# Antibody changes against a bacterial ubiquitin-like domain-containing protein

Target: MTAVDARLPVRVMVTDVWDQVFLTVAPTTTIAELKRHALSEASKRRSVPVADYVVKFKGGQVLDESTTLAALGAVANSPFIVLPARRQPVR

Starting antibody Fv, numbered sequentially along each chain: VH: QVQLQQSGPELEKPGASVKISCKASGYTFTYSDMNWVKQSHGKSLEWIGLIIPEYDLTSYNQKFRGKATLTVDKSSSTAYMDLLSLTSEDSAVYFCARDENFGRGIDYWGSGTPVTVSS VL: DIELTQSPAIMSASPGEKVTMTCSASSSVFNMHWYQQKSGTSPKRWIYDTSKLDSGVPGRFSGSGSGNSYSLTISSVEAEDDATYYCQQTTSTPFTFGSGTKVEIK

Every structure and binding outcome here is a computed prediction, and nothing was measured.

## Heavy-chain D56Q/F102V

Heavy-chain D56, in CDR-H2, has no steady target contact, while F102, in CDR-H3, packs against target M13, W18 and I81. Changing both is predicted to be very harmful, leaving no reliable binding pose. Valine probably cannot cover that hydrophobic patch, although D56Q may share the blame.

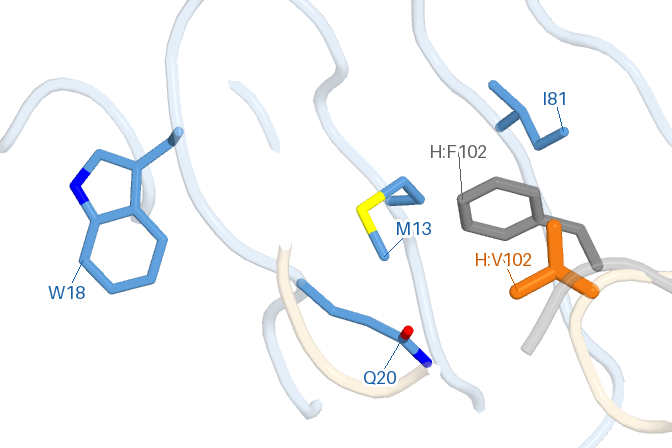
Heavy-chain F102V near target M13, W18 and I81, with the old side chain gray, the new one orange and target residues blue. These views use one predicted model apiece and draw its polar contacts as dashes; only those that persist from model to model count as bonds in the text.

## Heavy-chain Y55S with light-chain D49E

Heavy-chain Y55 lies against target V54, K56 and L83 and hydrogen-bonds to Q61. Light-chain D49, in CDR-L2, forms a salt bridge with target R11. Predicted affinity decreases sharply, and the model cannot place the antibody confidently. Removing the ring, lengthening the acid, or both could be responsible.

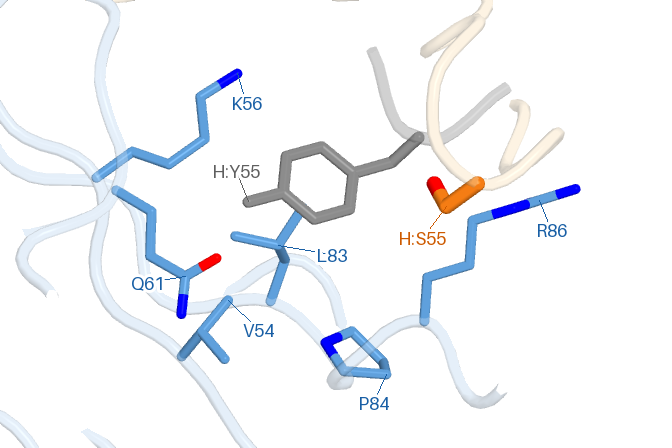
Heavy-chain Y55S beside target V54, K56, Q61 and L83.

## Heavy-chain Y31D

Heavy-chain Y31, in CDR-H1, rests on target loop residue G59. Aspartate is predicted to be harmless, and the starting design remains the current lead. D31 still touches G59, and heavy-chain Y55 gains contact with target A85. The ring at position 31 seems dispensable.

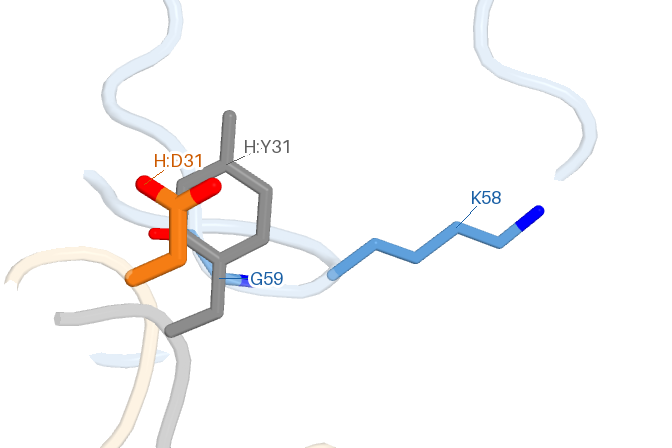
Heavy-chain Y31D near target K58 and G59.

## Heavy-chain Y55F with light-chain T91N

Heavy-chain Y55 packs on target V54, K56 and L83 and bonds to Q61. Light-chain T91, in CDR-L3, shares a backbone hydrogen bond with target Q20. The variant is more likely to bind, by the model, and becomes the current lead.

F55 gives up the Q61 bond but keeps the packing and adds target R86, which also gains a backbone hydrogen bond with heavy-chain E54. N91 retains the Q20 bond and adds one to target D19. Either the more hydrophobic ring or the new amide could explain the gain.

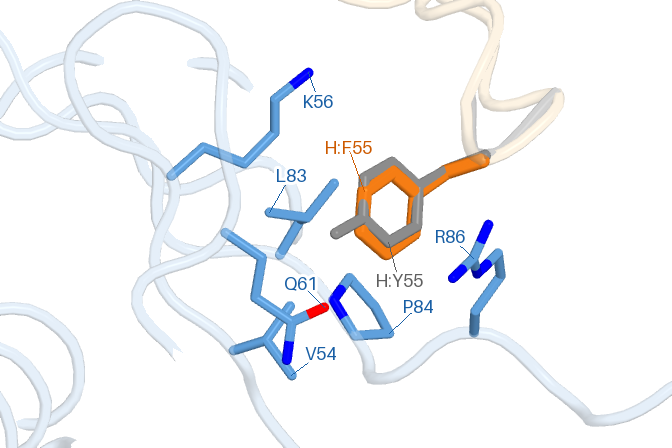
Heavy-chain Y55F among target V54, K56, Q61, L83 and R86.

## Light-chain S92Q

Light-chain S92 sits against target D19. With glutamine, predicted affinity decreases, so serine stays. Q92 still touches D19, and the contacts do not explain the loss.

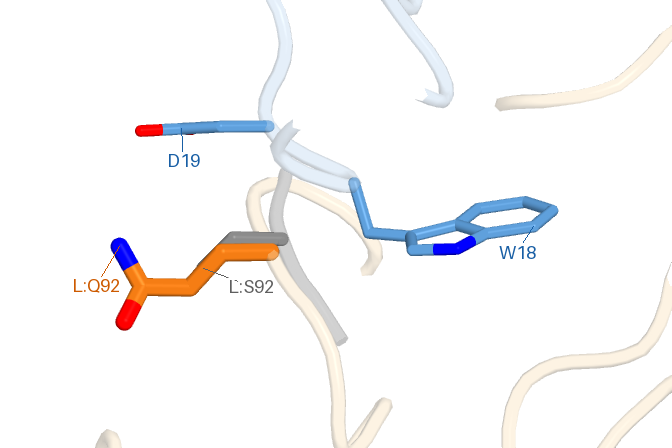
Light-chain S92Q beside target W18 and D19.

## Heavy-chain E54D

Heavy-chain E54, in CDR-H2, forms salt bridges with target K56 and R86, plus the backbone hydrogen bond to R86. Shortening it is predicted to be helpful, and D54 joins the current lead.

The R86 salt bridge goes, but the K56 bridge and backbone bond remain, and heavy-chain Y31 now also reaches target G60. A shorter, less flexible acid may pair with K56 at a lower cost in lost motion.

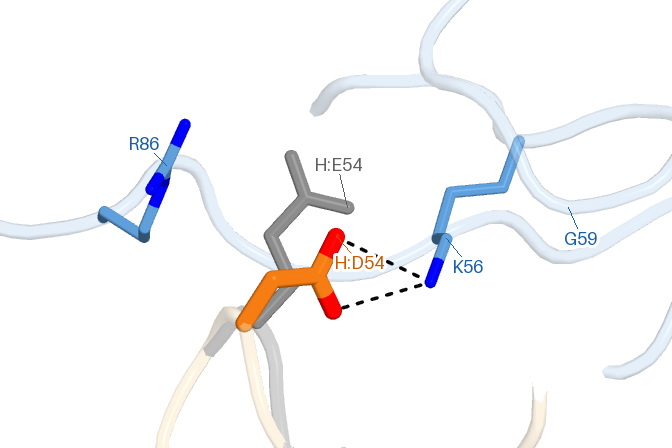
Heavy-chain E54D with target K56, G59 and R86.

## Heavy-chain Y31I/G103K

Heavy-chain Y31 touches target G59 and G60, and the backbone of G103, in CDR-H3, hydrogen-bonds to target R11. By the model, this variant is far less likely to bind and has no dependable pose. Since position 31 tolerated aspartate, suspicion falls on the lysine, which brings bulk and positive charge near R11. Neither change is tested alone, however.

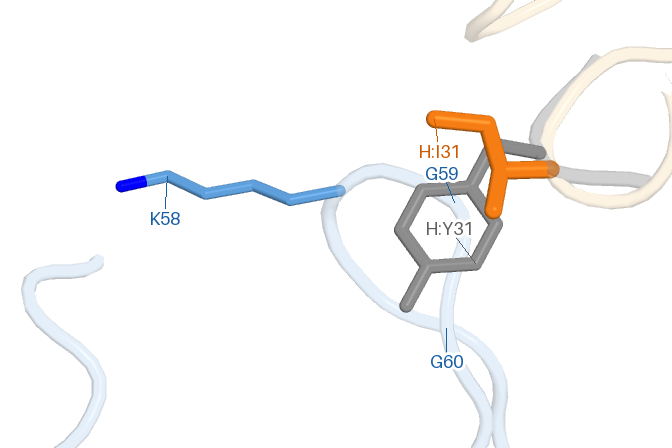
Heavy-chain Y31I, overlaid on the earlier pose, near target K58, G59 and G60.

## Light-chain N91P

Light-chain N91 hydrogen-bonds to target D19 and pairs backbone to backbone with Q20. Proline is predicted to be very harmful, and no convincing complex emerges. It lacks both the side-chain amide and a backbone NH, and its rigidity may bend CDR-L3 away from the target strand.

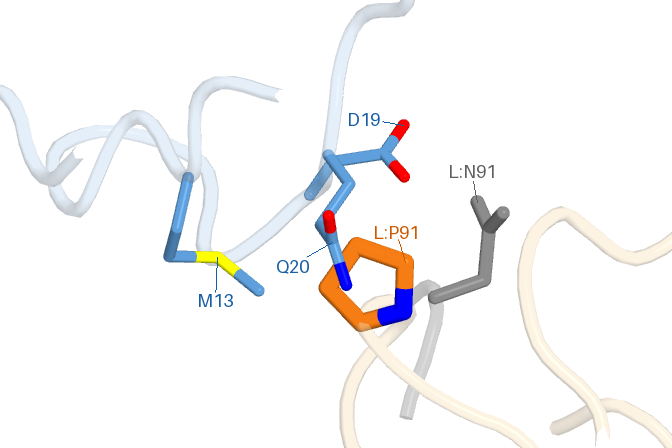
Light-chain N91P, overlaid on the earlier pose, beside target D19 and Q20.

## Heavy-chain L50A

Heavy-chain L50, in CDR-H2, packs against target W18. Predicted affinity decreases steeply with alanine, and the pose becomes uncertain. A methyl group probably leaves a gap beside the large tryptophan ring.

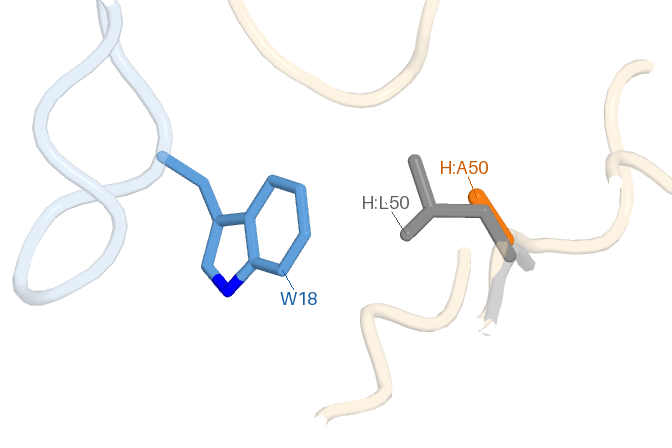
Heavy-chain L50A next to target W18.

## Light-chain F30I

Light-chain F30, in CDR-L1, leans on target F22. Isoleucine leaves predicted affinity about the same, and the current lead stands. I30 also packs on F22, suggesting that this contact does not need an aromatic partner.

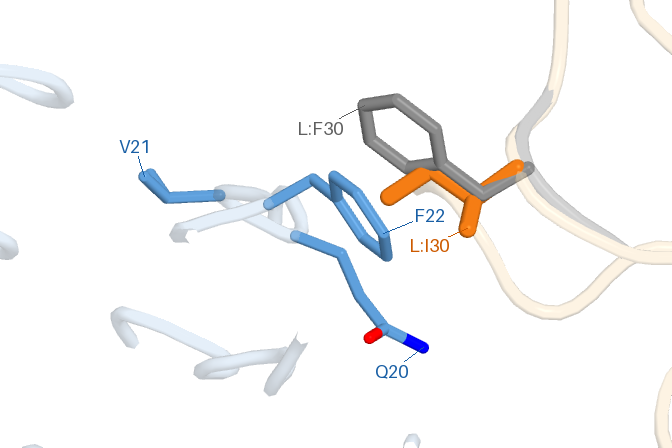
Light-chain F30I alongside target Q20, V21 and F22.

## Light-chain D49K

Light-chain D49 pairs with the positive charge of target R11. Lysine makes the antibody much less likely to bind, by the model, which finds no trustworthy pose. The reversal probably turns attraction into repulsion, at an arginine that already has heavy-chain R104 nearby.

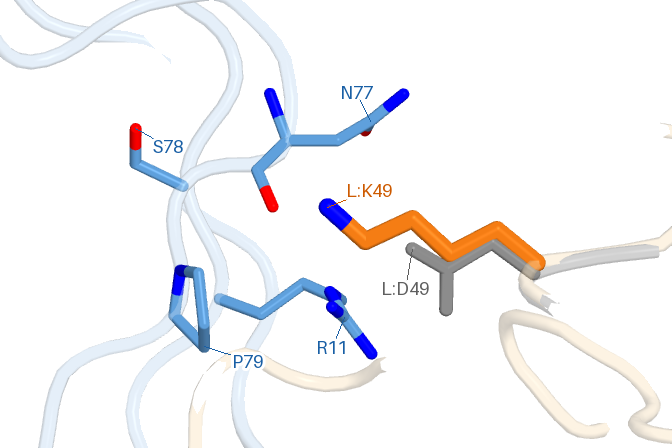
Light-chain D49K, overlaid on the earlier pose, near target R11 and P79.

## Light-chain F30V

Here valine replaces light-chain F30, the ring against target F22. The change is predicted to be harmless but is not carried forward. V30 keeps the contact, light-chain N91 also reaches F22, and heavy-chain Y31 loses target G60. A small hydrophobic side chain appears sufficient.

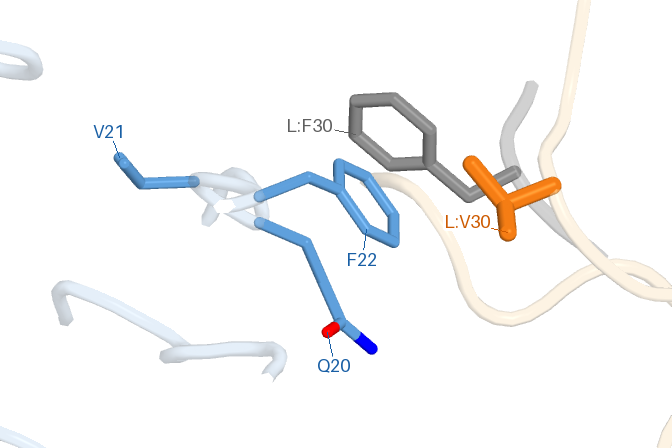
Light-chain F30V alongside target Q20, V21 and F22.

## Heavy-chain S59W

Heavy-chain S59, in CDR-H2, touches target W18. Tryptophan brings a large decrease in predicted affinity, with no settled pose. Its bulk probably crowds the space around W18.

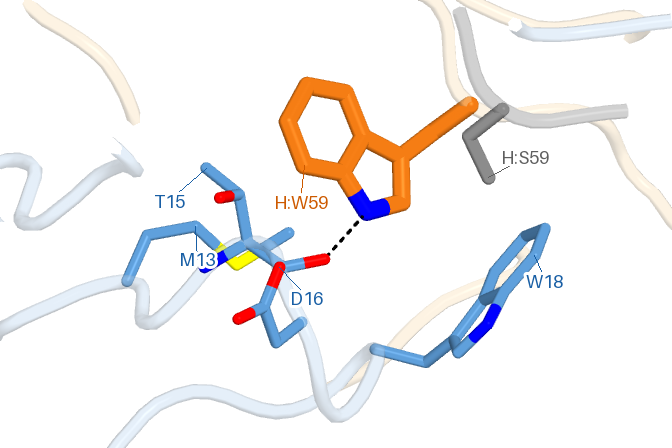
Heavy-chain S59W near target M13, T15 and W18.

## Heavy-chain F55L

Heavy-chain F55 spans target V54, K56, L83, A85 and R86. Leucine is predicted to be very harmful, and confidence in the pose is lost. Hydrophobicity alone seems insufficient: this surface appears to need a broad, flat ring, which tyrosine and phenylalanine supply and leucine and serine lack.

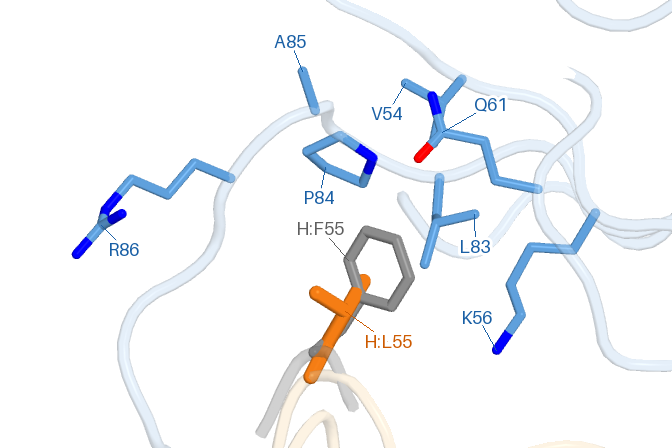
Heavy-chain F55L among target V54, K56, L83, A85 and R86.

## Heavy-chain I52H/L57K

In CDR-H2, heavy-chain I52 and L57 both pack on target W18 and L83, and L57 also touches T15. The model rates the variant far less likely to bind and cannot position it reliably. Polar or charged groups probably suit this greasy surface poorly, though the changes cannot be judged separately.

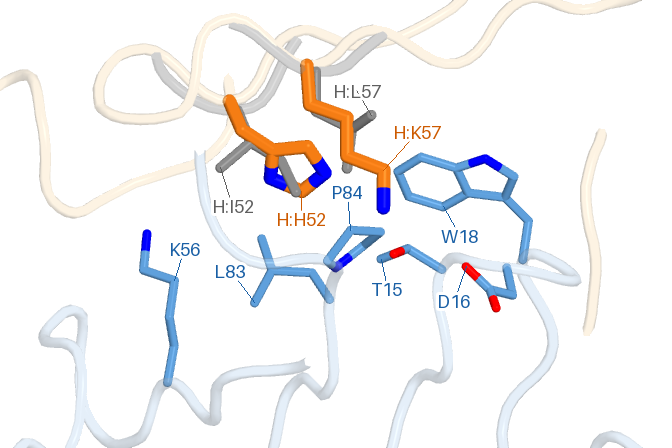
Heavy-chain I52H/L57K, overlaid on the earlier pose, near target T15, W18 and L83.

## Heavy-chain S59L

Leucine now replaces heavy-chain S59, the small neighbor of target W18. Predicted affinity decreases greatly, and no clear pose remains. Together with the tryptophan result, this suggests that the position has little spare room, even for a hydrophobic group.

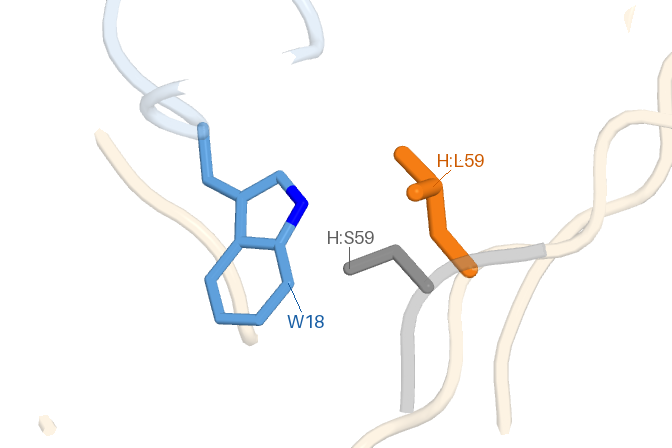
Heavy-chain S59L next to target W18.

## The final design

The best design carries heavy-chain E54D/Y55F and light-chain T91N. By the model, it is far more likely to bind than the starting antibody, and its interface is predicted with confidence.

Final sequence: VH: QVQLQQSGPELEKPGASVKISCKASGYTFTYSDMNWVKQSHGKSLEWIGLIIPDFDLTSYNQKFRGKATLTVDKSSSTAYMDLLSLTSEDSAVYFCARDENFGRGIDYWGSGTPVTVSS VL: DIELTQSPAIMSASPGEKVTMTCSASSSVFNMHWYQQKSGTSPKRWIYDTSKLDSGVPGRFSGSGSGNSYSLTISSVEAEDDATYYCQQTNSTPFTFGSGTKVEIK

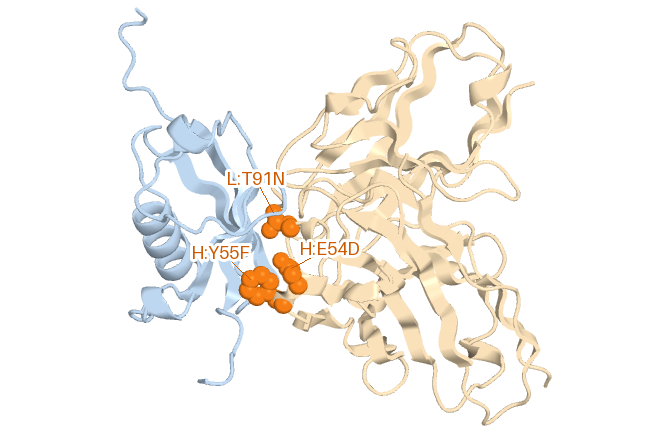
The final complex, with the target pale blue, the antibody pale orange and changed side chains as orange spheres.

## What this target wants from a binder

The predictions favor a snug hydrophobic enclosure for target W18, built from heavy-chain L50, I52, L57 and F102, with a small serine at heavy-chain 59. They also favor an aromatic ring at heavy-chain 55 against target V54, K56 and L83.

Around this core, the model prefers aspartates at heavy-chain 54, for target K56, and light-chain 49, for target R11. Light-chain positions 90, 91 and 93 hydrogen-bond through the backbone to target W18 and Q20, with asparagine at 91 also reaching D19 and serine preferred to glutamine at 92. Light-chain 30 accepts smaller hydrophobic residues, and heavy-chain 31 accepts aspartate.

The predictions argue against added positive charge near target R11, proline at light-chain 91, bulk at heavy-chain 59, and smaller or more polar replacements for the hydrophobic residues around target W18.